An arginine projecting from a β-strand marked the binding site on methylmalonyl-CoA epimerase from Eubacteriales, the target of this antibody Fv. A structure prediction model supplied every structure and outcome described here, and nothing was measured.

Target sequence: MKVKKLDHIGIITTALEEVLPVYTELLGLECHGEEILPGGEAKTVFIPCGDVELELLAATSPDSQTAQYFKAKGPGIDHFALEVDDINEAVEYLKSKGVKMVDQVPRPGAGGSMIAFISPEDAGGISLELCEKPKQ

Starting antibody, numbered sequentially along each chain: VH: QVQLVQSGAEVKKPGSSVKVSCKASGYTSTDYFFHWVRQAPGQGLEWIGWIYLKTGKTEYNEKFKGKATITADESTNTAYMELSSLRSEDTAVYYCARTDLEDYPFYWGQGTLVTVSS VL: DIQMTQSPSTLSASVGDRVTITCRSSQSILRVTAGGRFEWYQQKPGKAPKLLIYKISKLQSGVPARFSGSGSGTEFTLTISSLQPDDFATYYCFQFYVTPYTFGQGTKVEVK

Here is the predicted structure of the unmutated complex.
């Protein structure tokens, strides 16, 4: 299993439209379109910042479990995502080493990626995502 | 609509083994986890393990490693659990259940009573 | 491993009572997306568990509106707003966030 790079940082927002101008208007960063995540409960905006993207997350509905989670955790950095070369091999490798996975098999994520989360208990209290990008 | 049908009740002697089946119908995708859950008489529920039908990969509750073996037949949407070296403490209802990658909800089979007595 | 602890273990109640059952996890079981991996089940003797609530707070189809779920992180509740005769049963919480997946020990709701 090979980690290729830090791919993105996931950031919880409670009012995306209020926060986004800080990045785009004040800091001059470019926003790459809005995407609804698989499952439909969260939306994201990606902001490239060098070789890393900022993933600004908002709930699509105030009634969802995702919205409750975002309110409980509060706005801020939620997770880091590391790109791997083969996510199926990475998940199996980590499990063979006794690492607890939140996702037992890879699942769809943003931008056609496949993702799997490591349990924060085994990642120093950090929500750590593995991702494999779709073929270009 | 998804339905899970388990094999019938079994009466077994100590030291023998038993194989319980669980067939899913009403859906043809193999992106499911089958789970096995135990409930001893008058007791709560204990998760035994899962199998991912598409790949045959498994994970077990450590408590049941060496006792339970979970297998599946992708072509028939059927999961199996074999319990080995049966003891009276293995007397329980064994449920199968199914989840998909979307993390909701578990669908349960009707349960299979396994009775271990001399 | 995540321990799920229910309270109370047994609850005596009358028809019409508001009933609240608490489930506490030893670790946070929240996910970033796609809802919580936390469910409430009702079980009657000789029957398979019946799903009441999924994703912490979503009511399963066919379950009466008097049932509700709430919670986040480590503390979750099942509430029955007005207990009915059909509601005397044992209730289990269940996490499938990380393996081994675990149930609470159960809460028996019985007639007073």
């Amino acid at each position: 299993m090979k980690v290729k790079k830090l791919d993105h940082i996931g950031i919880i927002t409670t009012a995306l439209e209020e926060v986004l101008p800080v990045y785009t208007e004040l800091l001059g960063l470019e926003c790459h379109g809005e995407e609804i995540l698989p499952g439909g409960e969260a939306k994201t905006v990606f902001i490239p910042c060098g070789d890393v993207e900022l993933e600004l997350l908002a709930a699509t509905s105030p009634d969802s479990q995702t919205a409750q989670y975002f309110k409980a955790k509060g706005p801020g950095i939620d997770h880091f995502a590391l790109e791997v070369d083969d996510i199926n091999e990475a998940v199996e490798y980590l499990k063979s080493k006794g690492v607890k996975m939140v996702d037992q098999v890879p699942r769809p994520g943003a931008g056609g990626s496949m993702i799997a989360f490591i349990s924060p208990e085994d990642a120093g209290g950090i929500s750590l995502e593995l991702c494999e990008k779709p073929k270009q | 609509q998804v339905q899970l049908v388990q094999s019938g009740a079994e009466v077994k002697k100590p030291g023998s083994s038993v194989k319980v089946s669980c067939k899913a119908s009403g859906y043809t995708s193999t992106d499911y986890f089958f789970h096995w859950v135990r409930q001893a008489p008058g007791q709560g529920l204990e998760w035994i393990g899962w199998i991912y039908l598409k790949t045959g990969k498994t994970e077990y509750n450590e408590k049941f490693k060496g006792k339970a073996t979970i297998t599946a037949d992708e072509s028939t949407n059927t999961a199996y659990m074999e319990l080995s070296s049966l003891r009276s403490e293995d007397t329980a209802v064994y449920y199968c259940a199914r989840t998909d990658l979307e993390d909701y909800p578990f669908y349960w089979g009707q349960g299979t009573l396994v009775t271990v007595s001399s | 491993d995540i321990q799920m602890t229910q309270s109370p273990s047994t609850l005596s109640a009358s028809v019409g009572d508001r009933v609240t059952i608490t489930c506490r996890s030893s670790q946070s079981i929240l996910r970033v997306t796609a809802g919580g991996r936390f469910e409430w089940y009702q079980q009657k003797p000789g029957k398979a568990p019946k799903l009441l609530i999924y994703k912490i707070s979503k009511l399963q189809s066919g379950v009466p509106a008097r049932f509700s779920g709430s919670g986040s992180g480590t503390e979750f509740t099942l509430t029955i707003s007005s207990l009915q005769p059909d509601d005397f049963a044992t209730y289990y919480c269940f996490q499938f966030y990380v393996t081994p997946y675990t149930f609470g020990q159960g809460t028996k709701v019985e007639v007073k």

That arginine, target R107, initially lay near light-chain R31 and R37, both of which paired with target D103. The heavy chain rested mainly on target Q104 and V105. Each mutant was built on, and compared with, the best design so far, called the reference.

The first mutant carried light-chain T33V, replacing a threonine that grazed target L37, A42, T66 and R107. Prediction placed it about level with the reference, and it was not kept. The valine packed against L37, while heavy-chain E59 lost its salt bridge to target K95. Exchanging a hydroxyl for a methyl apparently offered little net gain.

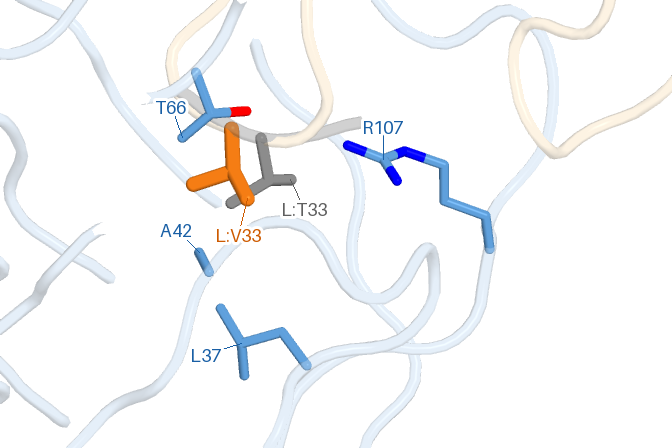
Light-chain T33V, with the old side chain in gray, the new one in orange, and target L37, A42, T66 and R107 in blue. Throughout, dashed lines are the polar contacts of just the one model drawn; some don't hold up in repeat predictions, and the text doesn't count them.

Light-chain T33E revisited that threonine, together with light-chain Y101F, where the tyrosine only brushed target Q104. The computed verdict was improved binding, and this mutant became the reference. E33 formed a salt bridge with R107, and F101 packed against Q104. A carboxylate is a natural partner for arginine, but neither mutation was tested alone, so the credit could not be divided.

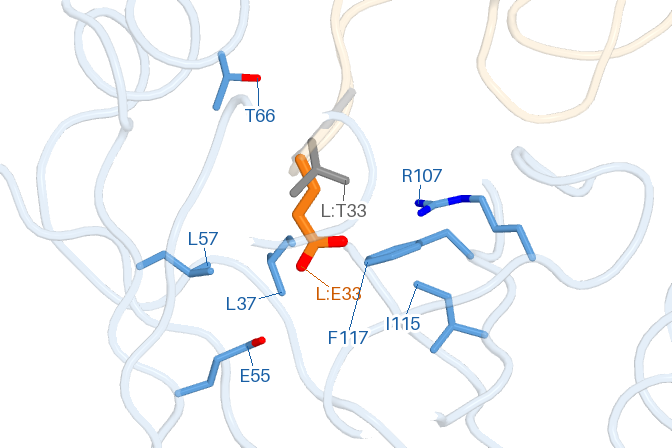
Light-chain T33E amid target residues including L37, R107, I115 and F117.

Heavy-chain Y52W enlarged a ring lying on target V105, and light-chain S57Y replaced a serine at the fringe of target Q65. So altered, the antibody was expected to bind far less strongly. No reliable pose emerged. Either larger ring might have crowded the interface, but there were no contacts to show it.

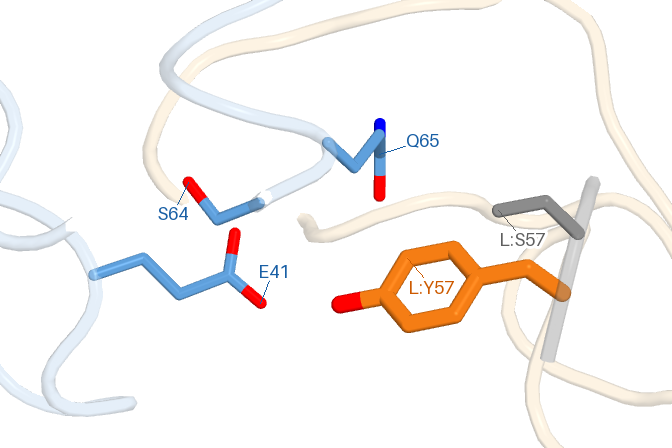
Light-chain S57Y near target E41, S64 and Q65.

Light-chain V32F changed a valine that lay against target Y69 and D78. The model reported better binding, and the mutation was carried forward. The phenylalanine reached target L37, A42, L57, T66, Y69 and F70. Its ring probably filled a largely hydrophobic pocket that valine was too short to occupy.

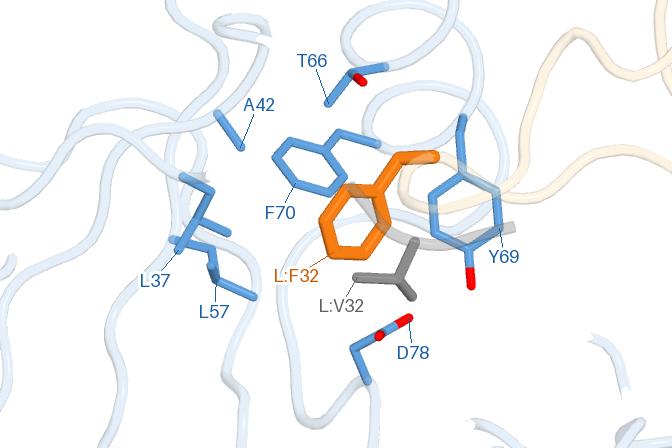
Light-chain V32F with target L37, A42, L57, T66, Y69, F70 and D78.

The next mutant combined light-chain F32I, in that pocket, with heavy-chain K57D, at a lysine salt-bridged to target E92. Predicted engagement of the target waned sharply. D57 set a negative charge beside E92, and I32 touched only target Y69 and F117. Charge repulsion and poorer filling of the pocket could both have contributed.

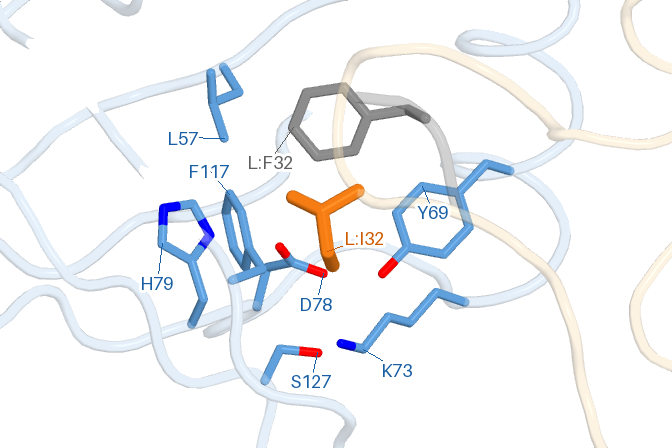
Light-chain F32I among target residues including L57, Y69, H79 and F117.

Light-chain F101G removed the ring that rested on target Q104. The predicted call was a large reduction in binding. The complex could not be placed with confidence, which left the cause open. Glycine may have left a cavity or made the third light-chain binding loop too flexible.

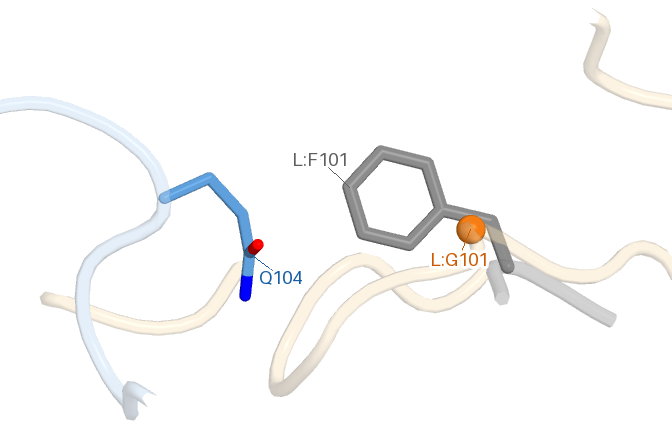
Light-chain F101G beside target Q104.

In the same loop, light-chain P100K replaced a proline that made only glancing contact with target K100. Modelling put this mutant far below the reference, with no dependable pose. Proline restricts the backbone, so it may have mattered more for loop shape than for contact.

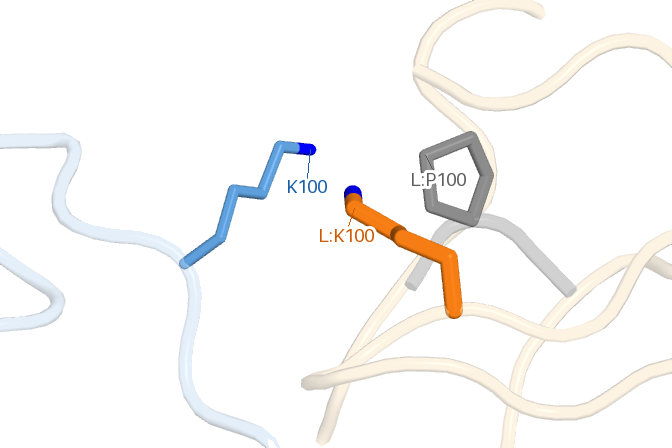
Light-chain P100K, laid onto the earlier design's pose, near target K100.

Light-chain P100S changed that proline again, while light-chain F32V withdrew the ring from the pocket around target L57 and F70. The computed verdict was severe impairment, and the pose was uncertain. An earlier reference, identical except that it retained P100, had docked with V32. This suggested that losing the proline did harm beyond any loss of pocket packing.

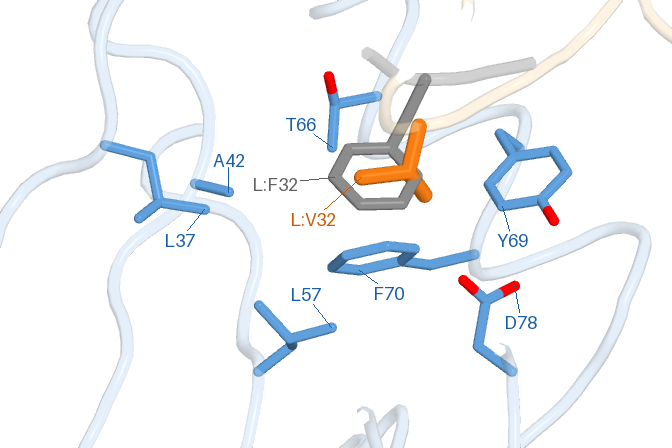
Light-chain F32V with target L37, A42, L57, T66, Y69, F70 and D78.

Light-chain R31H replaced an arginine that, in the current reference, paired with target D78, lay on F117 and hydrogen-bonded to S127. This antibody was expected to bind more strongly, and it became the reference. Histidine gave up the salt bridge but kept the other two contacts and added packing on target V102 and P120. Light-chain F32 also reached target H79, and heavy-chain L101 gained a backbone hydrogen bond to R107, although light-chain E33 now lay near the like charge of target D103. A compact polar ring seemed to fit here better than a long cation.

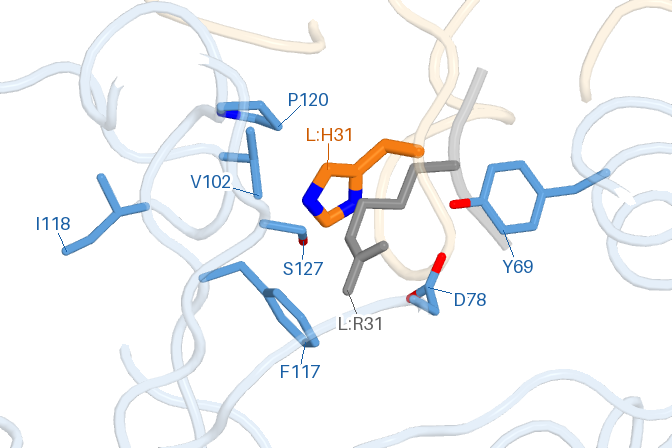
Light-chain R31H near target D78, V102, F117, P120 and S127.

Heavy-chain W50P removed a tryptophan lying on target Q104, and light-chain F32R put a charge in place of the pocket-filling ring. The model reported greatly impaired binding. P50 made no lasting contact. R32 touched target Y69 and F70 and paired with D78, but missed L37, A42 and L57. The new salt bridge evidently could not offset the combined changes, which may also have included distortion by the proline.

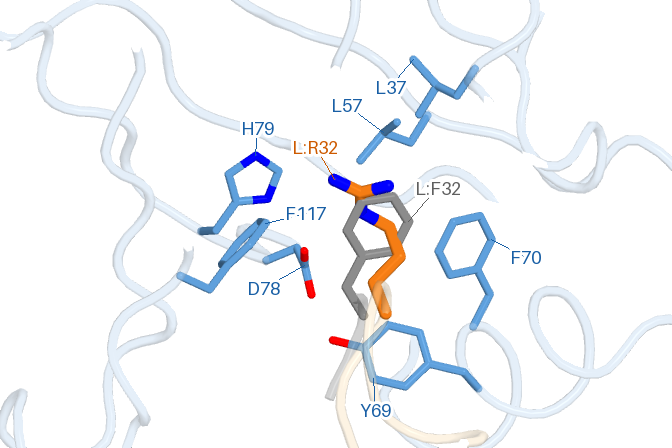
Light-chain F32R among target residues including L57, Y69, F70 and D78.

Heavy-chain E59Q neutralized the partner of target K95, while light-chain H31A removed the ring that met target V102, F117, P120 and S127. Predicted engagement weakened. Q59 only skimmed K95 and Q104, A31 scarcely reached Y69, and the backbone hydrogen bond from heavy-chain L101 to R107 disappeared. Both positions lost contacts, so neither could be blamed alone.

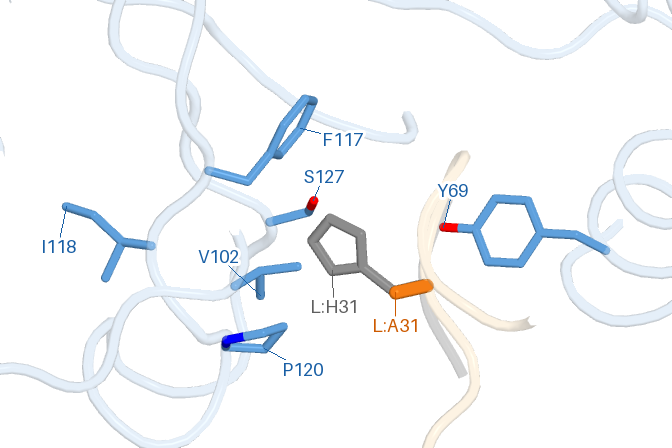
Light-chain H31A near target Y69, V102, F117, P120 and S127.

Light-chain F101L put an aliphatic side chain in place of the ring on target Q104. The predicted call was essentially no change, and the reference stood. Leucine held no consistent target contact, and light-chain V98 lost its packing on target V102. Set beside the glycine mutant, this implied that bulk at position 101 mattered more than touching Q104, perhaps because it supported the loop.

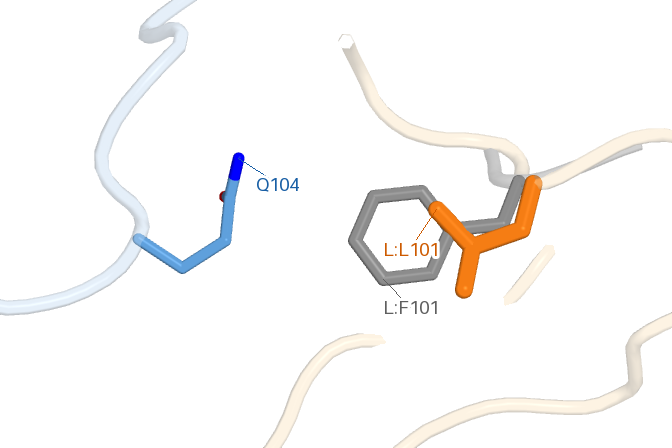
Light-chain F101L beside target Q104.

Light-chain F32P was a single mutation of the residue that packed on target L37, A42, L57, Y69, F70 and H79. Prediction placed it far below the reference. Proline retained only Y69, and heavy-chain L101 again lost its hydrogen bond to R107. An emptied pocket was the likely cause, possibly compounded by a constrained backbone.

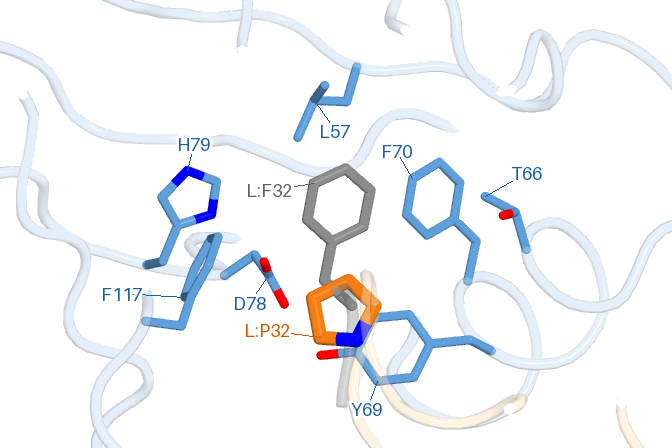
Light-chain F32P among target residues including L57, Y69, F70 and H79.

Light-chain G36S added a side chain where glycine lay at the edge of target Q65. The computed verdict was little or no change, and the mutation was not retained. S36 and light-chain I56 packed on Q65, and light-chain S57 hydrogen-bonded to it, but light-chain H31 lost its bond to target S127. The peripheral gains may simply have balanced that loss.

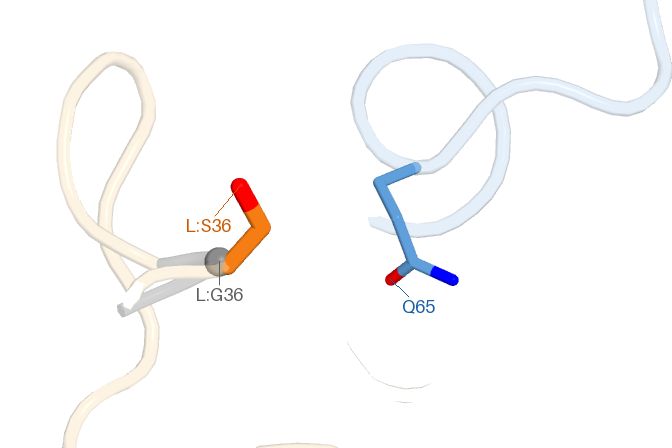
Light-chain G36S beside target Q65.

The best design overall carried light-chain R31H, V32F, T33E and Y101F, with the heavy chain unchanged. It was predicted to bind far better than the starting antibody, with a confidently modelled interface.

Final sequence: VH: QVQLVQSGAEVKKPGSSVKVSCKASGYTSTDYFFHWVRQAPGQGLEWIGWIYLKTGKTEYNEKFKGKATITADESTNTAYMELSSLRSEDTAVYYCARTDLEDYPFYWGQGTLVTVSS VL: DIQMTQSPSTLSASVGDRVTITCRSSQSILHFEAGGRFEWYQQKPGKAPKLLIYKISKLQSGVPARFSGSGSGTEFTLTISSLQPDDFATYYCFQFYVTPFTFGQGTKVEVK

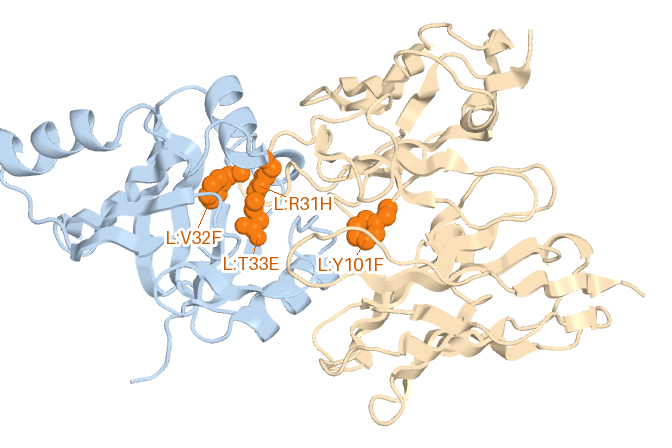
The final complex, with the target in pale blue, the antibody in pale orange, and side chains that differ from the start as orange spheres.

The predictions favored an interface centered on three consecutive light-chain residues. Position 31 suited a histidine that could pack among target V102, F117 and P120 while hydrogen-bonding to S127. Position 32 called for a large hydrophobic ring in the pocket lined by target L37, A42, L57, Y69, F70 and H79. Position 33 suited an acid facing target R107, which heavy-chain D103 also engaged in the final model, although the glutamate's benefit was never isolated. Nearby, the predictions favored proline at light-chain 100 and a bulky hydrophobic residue at 101.

On less direct evidence, they supported keeping heavy-chain W50 and Y52 on target Q104 and V105, and heavy-chain K57 and E59 opposite target E92 and K95. Mutants fared poorly when they put a smaller or charged residue at light-chain 32, replaced P100 or put glycine at light-chain 101, and extra contacts around target Q65 brought no predicted gain.